A binder for this site on the sensory transduction protein regX3 has to deal with mixed chemistry. Positively charged lysine and arginine side chains lie beside greasy valines, while strands and loops expose backbone groups that can form hydrogen bonds. The binder here is a nanobody, numbered sequentially along its chain, as is the target. All the structures and effects below are computed, not measured.

Target sequence: MELISRVKALLRRTKDMVETPVLTSGSIEVDTEKRIVTVNGAVCELTFKEFELLKMLLINQGIVLSRNKIMDQVWGFDYEGESRTVDMHIKTLRQKLGEGGGAIKTVRNVGYVMGR

Starting nanobody: DVQLVESGGGLVNPGGSLRLSCAASGRITSNNYMGWFRQAPGKEREFVVAIEWSGSSYDAVSLEGRFTISRDNAKNTVYLQINSLRPEDTAVYYCASYEGDPDVVDIDPDSYAYWGQGTLVTVSS

Backbone model:
């Protein structure tokens, strides 16, 4: 099922199709236009997939996301890799975010959620 | 030996709101998660929402934006605010707790060690 929150964000922007340019959670700040991530003001360099994963988690902050849903959104519906690809990227993303990585919670046997 | 007591259930019209309370007593640690589950007639118990007890900035939020969890540490109480009630929300609502890893949230009811007696929410049609 499509992400209702994504549709709502587009509608709030007065039809100019401007996404919310900055997403935040605690010390994490993501500039979606410039694709710049900072943690406590320091630039955090992420791969393309790590950035897309972090963006998805922030857009869906507080909502549990299954591994399959994450794979479909970040890697695409026709991706043939294993769901453990998500787990590996979450691990690396947590490490790169440092203390900010604690905001990403594992939901046992389901997937992941970005806490508030 | 944590004890949980729910209150706040009742009969409500569709579109109404309720706030459920869960008073906790006994030994509660910073590693406790407090959650709400519900069980509709003929259905299995399902996860609604959970919150980390210790005042962490990290929360798990429910499947829909209509359920908001909060806590009052001074009263050892967790609240579930339910807005825009629908007949499908009719269920017995349970407060539950487990002590676990701060990085891992569990939504399986079998992982929760402590349970309240439940409070019935009925949404009339």
């Amino acid at each position: 099922m499509e992400l209702i929150s994504r549709v709502k964000a587009l509608l709030r922007r007065t039809k100019d199709m401007v996404e919310t340019p900055v997403l935040t959670s605690g010390s994490i700040e993501v500039d979606t236009e410039k694709r710049i991530v900072t943690v406590n003001g320091a630039v955090c360099e992420l791969t393309f997939k790590e950035f897309e994963l972090l963006k998805m988690l922030l857009i869906n902050q507080g909502i549990v996301l299954s591994r399959n849903k994450i794979m479909d959104q970040v890697w695409g519906f026709d991706y043939e890799g294993e769901s453990r690809t998500v787990d590996m990227h979450i691990k690396t993303l947590r490490q790169k975010l440092g203390e900010g990585g604690g905001a990403i919670k594992t939901v046992r046997n389901v997937g992941y959620v970005m806490g508030r | 030996d944590v004890q949980l007591v729910e209150s706040g259930g009742g009969l409500v019209n569709p579109g109404g709101s309720l706030r459920l309370s869960c008073a906790a007593s006994g030994r509660i640690t910073s590693n406790n998660y407090m959650g709400w589950f519900r069980q509709a007639p003929g259905k299995e118990r399902e996860f609604v929402v959970a919150i980390e007890w210790s005042g962490s900035s990290y929360d798990a939020v429910s499947l829909e934006g209509r359920f908001t969890i909060s806590r009052d540490n001074a009263k050892n109480t967790v609240y579930l605010q339910i807005n825009s009630l629908r007949p499908e929300d009719t269920a017995v609502y349970y407060c539950a707790s487990y002590e676990g890893d701060p990085d891992v949230v569990d939504i399986d009811p079998d992982s929760y060690a402590y349970w309240g007696q439940g409070t019935l929410v009925t949404v009339s049609s």

At the start, the nanobody's CDR3 loop pairs its backbone with target Lys105, Thr106 and Arg108, and its CDR2 loop reaches target Lys105 and Arg116. Each step makes substitutions in the template, meaning the best design so far.

## Step 1: position 103

Q: Would D103Q count as an affinity-maturing change?

A: Yes, it is predicted to mature affinity. CDR3 residue 103 keeps its backbone hydrogen bond to target Thr106 while losing its negative charge. The new contacts appear elsewhere: binder Val61 meets target Val113, and binder Ser62 and Leu63 engage target Val64. The benefit may therefore be indirect. D103Q enters the template.

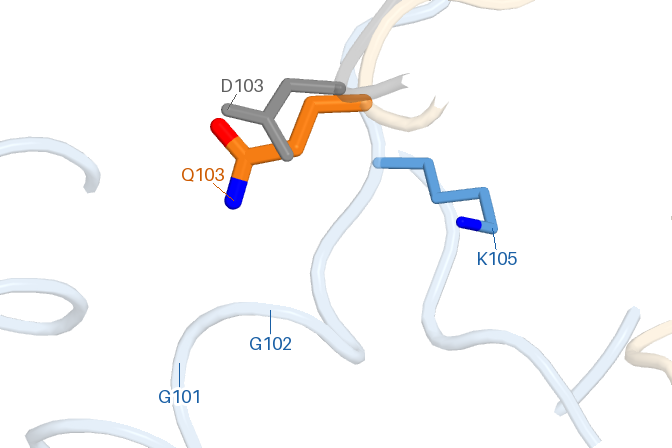
D103Q near target Gly101, Gly102 and Lys105, with the old side chain gray, the new one orange and target residues blue. In every panel, a dashed line is a polar contact in that particular model; a bond that most other predictions lack is treated as absent in the text.

## Step 2: positions 52 and 105

Q: Does E52K + V105Y weaken binding?

A: Yes, sharply, according to the prediction. In CDR2, Glu52 forms a salt bridge with target Lys105, whereas Lys52 finds no steady partner. In CDR3, Tyr105 keeps valine's contacts, but neighboring Val104 loses target Arg108. Swapping attraction for like-charge repulsion is the likelier problem, though the tyrosine's bulk may contribute.

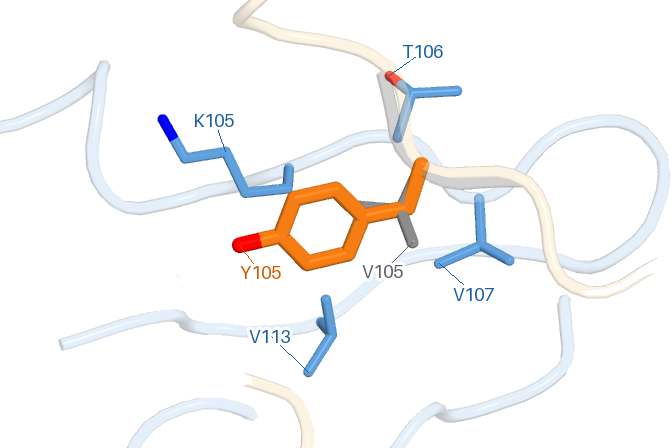
V105Y beside target Lys105, Thr106, Val107 and Val113.

## Step 3: positions 59 and 104

Q: If D59S + V104Y were built, would it beat the template?

A: Probably not; they are predicted to be even. The pose shifts, and CDR2 residue 59 trades contact with target Lys105 and Gly115 for backbone bonds to Gly62 and Val64. Binder Ser62 loses its bonds to that same pair. Tyr104 adds target Thr106 to its contact with Arg108. Gains and losses seem to cancel, and the template stays.

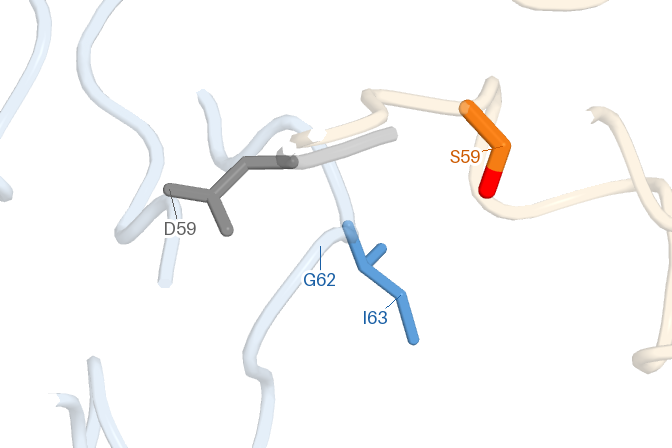
D59S near target Gly62 and Ile63, with the old binder laid onto the new pose.

## Step 4: positions 56 and 112

Q: How does S56T + Y112F stack up against the template?

A: Ahead of it in predicted binding. Ser56 in CDR2 has no steady contact, but threonine, one methyl group larger, rests against target Gly115. The pose shifts, and binder Ser57 gains a backbone bond to target Arg116. CDR3 residue 112 has no steady target contact in either form. That points toward Thr56, without isolating it. Both substitutions carry forward.

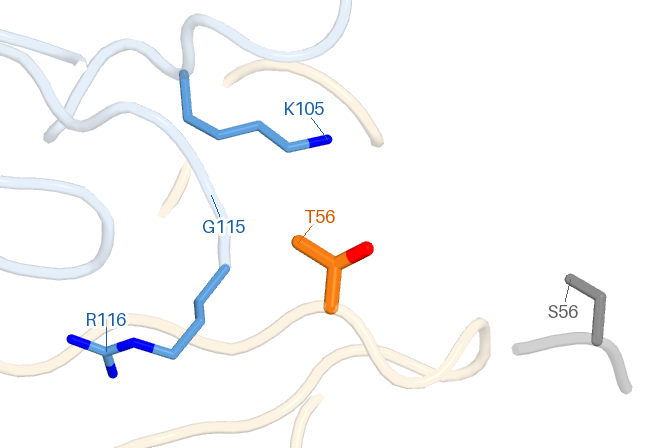
S56T near target Lys105, Gly115 and Arg116, with the old binder laid onto the new pose.

## Step 5: positions 56 and 57

Q: Is T56L + S57P an affinity-maturing change?

A: No, modelled affinity erodes badly. Leu56 lies against target Arg116 instead of Gly115, and Pro57 loses serine's backbone bond to Arg116. Binder Asp59 also loses a salt bridge to that arginine. Proline has no amide hydrogen and restricts backbone shape, so it plausibly disrupts this stretch of CDR2.

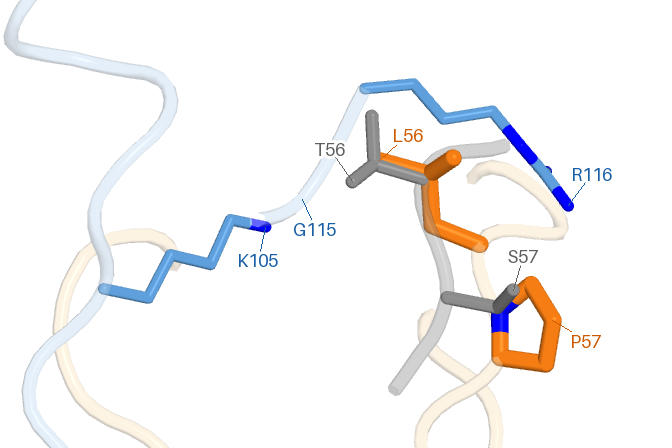
T56L + S57P near target Lys105, Gly115 and Arg116.

## Step 6: positions 103 and 104

Q: Does Q103N + V104D weaken binding?

A: Yes, the predicted loss is large. Asn103 preserves the backbone bond to target Thr106. Val104, however, lies against target Arg108, and Asp104 gives that up, only grazing Thr106. An acid near an arginine does not guarantee a salt bridge. Since tyrosine is tolerated here in step 3, this position may need nonpolar surface.

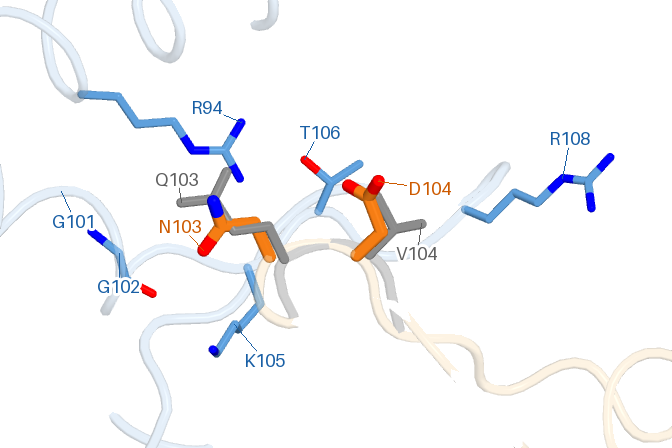
Q103N + V104D near target Lys105, Thr106 and Arg108.

## Step 7: positions 57 and 58

Q: Would S57A + Y58L, once built, outbind the template?

A: Probably not; it is expected to fall far short. Tyr58 covers target Val64 and Val113, while Leu58 leaves them and only brushes Arg116. Ala57 loses the backbone bond to Arg116, and binder Thr56 and Asp59 lose contacts too. Leucine may lack the ring's reach, but either substitution could be loosening CDR2.

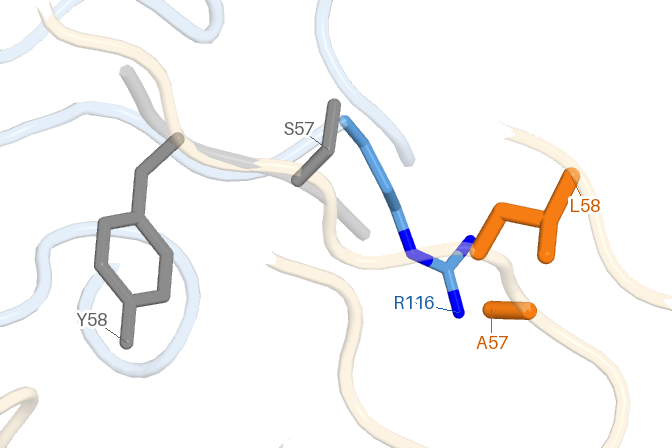
S57A + Y58L near target Arg116, with the old binder laid onto the new pose.

## Step 8: positions 59 and 107

Q: Where does D59Q + I107L stand relative to the template?

A: Far behind in computed binding. Neutral Gln59 picks up target Ile63 but forfeits the Arg116 salt bridge and the backbone bond to Val64. In CDR3, Ile107 contacts target Val64, Val107 and Val110, and the differently branched leucine misses Val110. Lost charge and poorer fit could both matter.

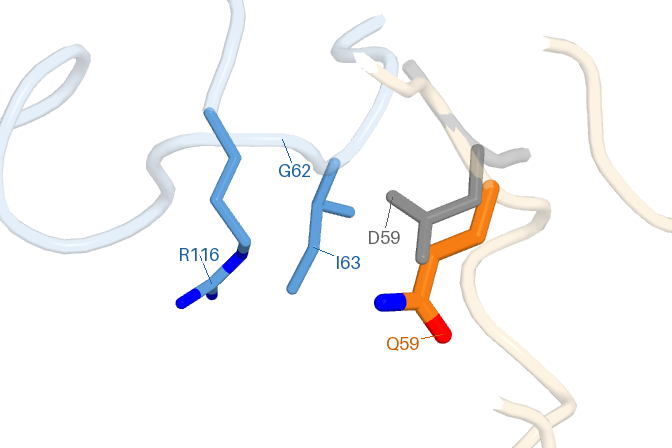
D59Q beside target Gly62, Ile63 and Arg116.

## Step 9: positions 57 and 59

Q: Would S57D + D59E qualify as affinity maturation?

A: No, predicted affinity drops steeply. Asp57 has no steady contact, and the backbone bond to target Arg116 is gone. In a shifted pose, Glu59 forms a salt bridge with target Lys105, abandoning Arg116, Gly62 and Val64. The two acids apparently settle CDR2 into a less favorable arrangement.

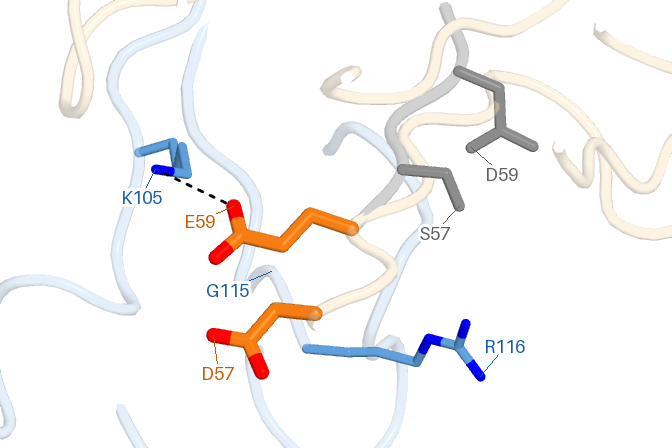
S57D + D59E near target Lys105, Gly115 and Arg116, with the old binder laid onto the new pose.

## Step 10: positions 58 and 102

Q: Does Y58K + P102F weaken binding?

A: Yes, severely in the prediction, which cannot place the binder reliably. In the template, Tyr58 covers two target valines and CDR3 Pro102 bonds through its backbone to target Lys105. Lysine would bring charge to that greasy patch and phenylalanine might crowd the loop, but there are no dependable new contacts to check either idea against.

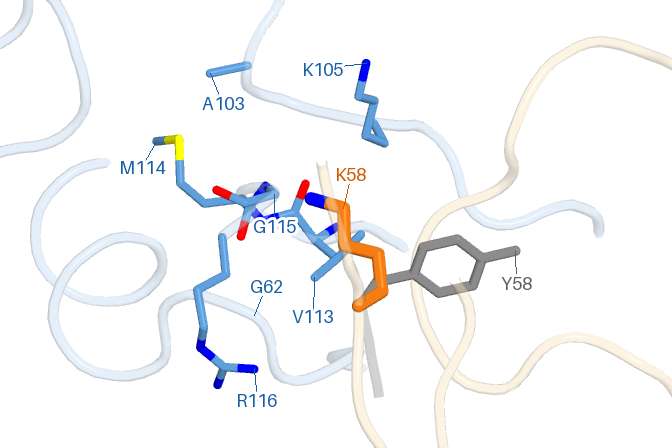
Y58K near target Lys105, Val113 and Gly115, with the variant laid onto the earlier design's pose.

## Step 11: position 107

Q: Assuming I107R were built, would it bind better than the template?

A: Probably not; it is predicted to be far weaker. Again no trustworthy pose emerges, and this time a single substitution is responsible. Ile107 sits against target Val64, Val107 and Val110, which offer nothing to offset a buried charge. Arginine's charge and length probably both clash with this spot.

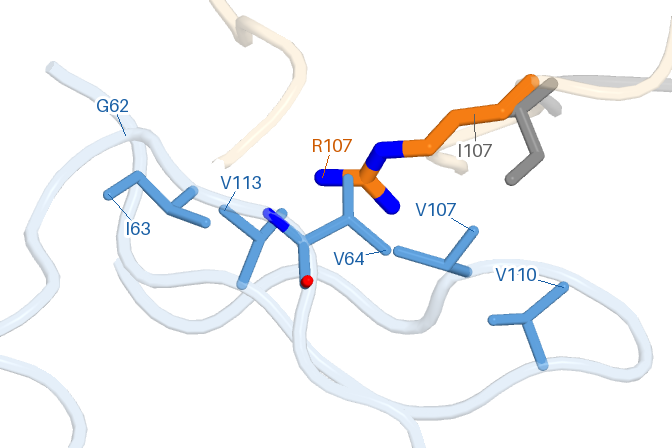
I107R near target Val64, Val107 and Val110, with the variant laid onto the earlier design's pose.

## Step 12: positions 59 and 102

Q: How does D59E + P102E compare with the template?

A: It comes out ahead in modelled binding. Glu59 keeps aspartate's backbone bonds to target Gly62 and Val64 and its Arg116 salt bridge, and the longer side chain also contacts Ile63. Glu102 retains the backbone bond to target Lys105, and its charge may suit the basic surroundings. Neither earns sole credit, and both join the template. In hindsight, Asp57 looks the likelier culprit in step 9.

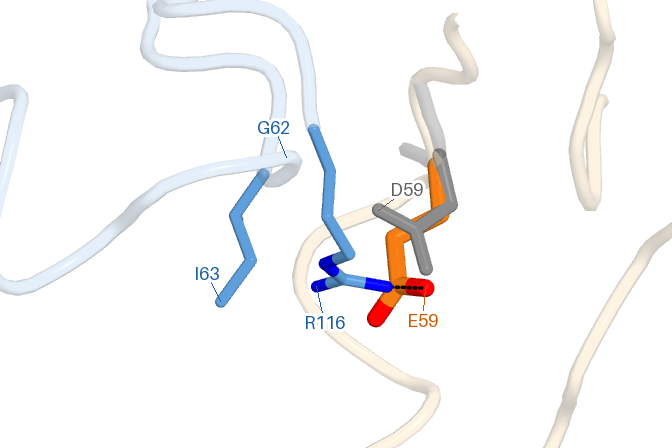
D59E beside target Gly62, Ile63 and Arg116.

## Step 13: positions 105 and 106

Q: Would V105L + D106E be considered affinity-maturing?

A: No, computed affinity stays about flat. Leu105 holds target Thr106 and Val107 but loses contact with Lys105 and the backbone bond to Arg108. Glu106 preserves aspartate's salt bridge to Arg108, with less close packing. Binder Tyr58 trades target Val64 for Lys105 and Gly115, perhaps compensating. The template is unchanged.

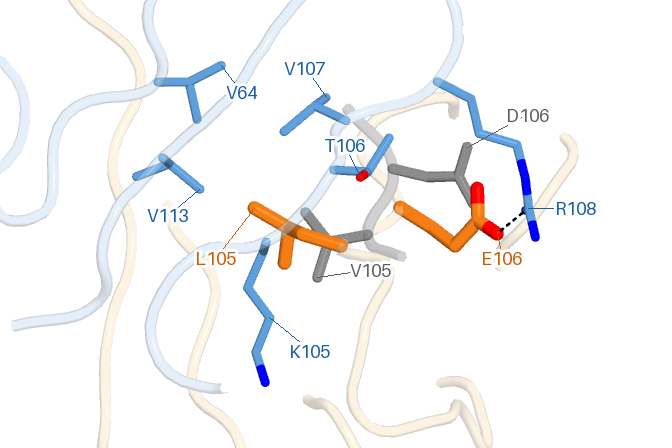
V105L + D106E near target Lys105, Thr106, Val107 and Arg108.

## Step 14: position 56

Q: Does T56Y weaken binding?

A: Yes, it is predicted to. Tyrosine contacts target Gly115 just as threonine does, so the contacts don't explain the loss. Together with the leucine in step 5, it suggests that a compact side chain fits better.

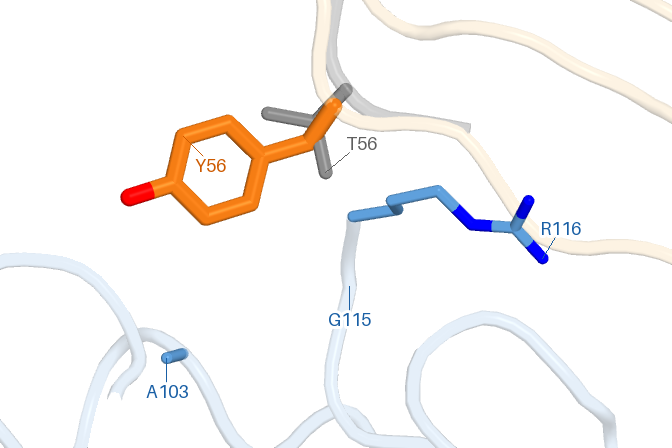
T56Y near target Ala103, Gly115 and Arg116.

## Step 15: positions 57 and 106

Q: If S57T + D106E were made, would it beat the template?

A: Probably not; the prediction has it falling short. Thr57 keeps the backbone bond to target Arg116 and Glu106 keeps aspartate's contacts with Arg108, but binder Glu59 loses its Arg116 salt bridge. As Glu106 is tolerated in step 13, threonine's extra methyl is the likelier cause.

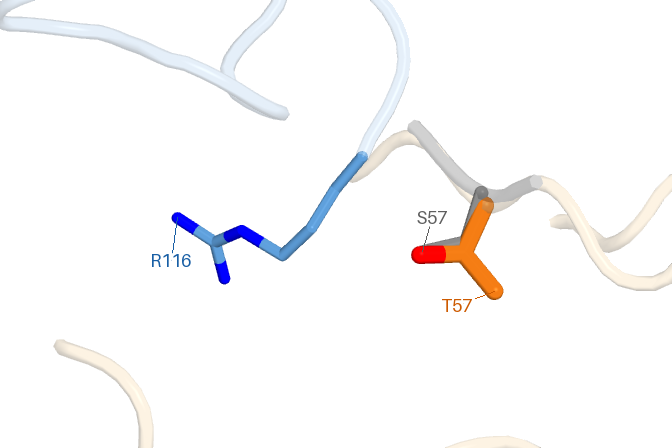
S57T beside target Arg116.

## What the target wants

The best design is the template from step 12, carrying S56T + D59E + P102E + D103Q + Y112F. It is predicted to bind far better than the starting nanobody, with a confidently modelled interface.

Final sequence: DVQLVESGGGLVNPGGSLRLSCAASGRITSNNYMGWFRQAPGKEREFVVAIEWSGTSYEAVSLEGRFTISRDNAKNTVYLQINSLRPEDTAVYYCASYEGDEQVVDIDPDSFAYWGQGTLVTVSS

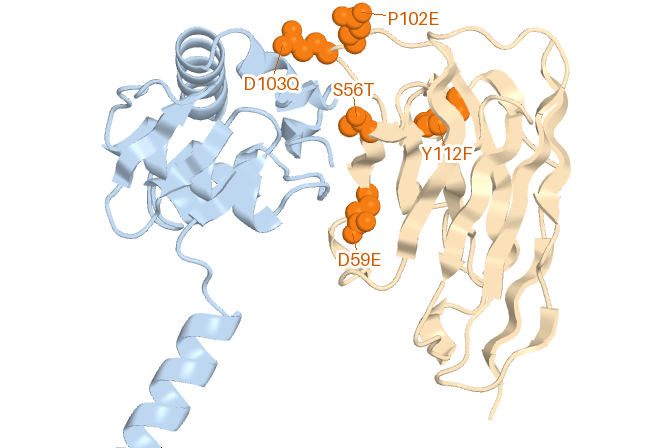
The final complex, with the target pale blue, the binder pale orange and side chains that differ from the start as orange spheres.

The predictions favor a CDR3 backbone paired with target Lys105, Thr106 and Arg108, with glutamine preferred to aspartate at binder position 103. They also favor acids at binder positions 52, 59 and 106, facing target Lys105, Arg116 and Arg108 respectively. Nonpolar contact comes from binder Ile107 and Tyr58 on the target's valine patch, supported by Val104 and Val105. In CDR2, compact Thr56 suits target Gly115, and every variant that replaces binder Ser57 fares worse.

The clearest things to avoid in these predictions are arginine at binder position 107 and tyrosine at 56. The paired substitutions also caution against reversing the charge at 52, removing the ring at 58, neutralizing 59 once it reaches target Arg116, or placing an acid at 57 or 104.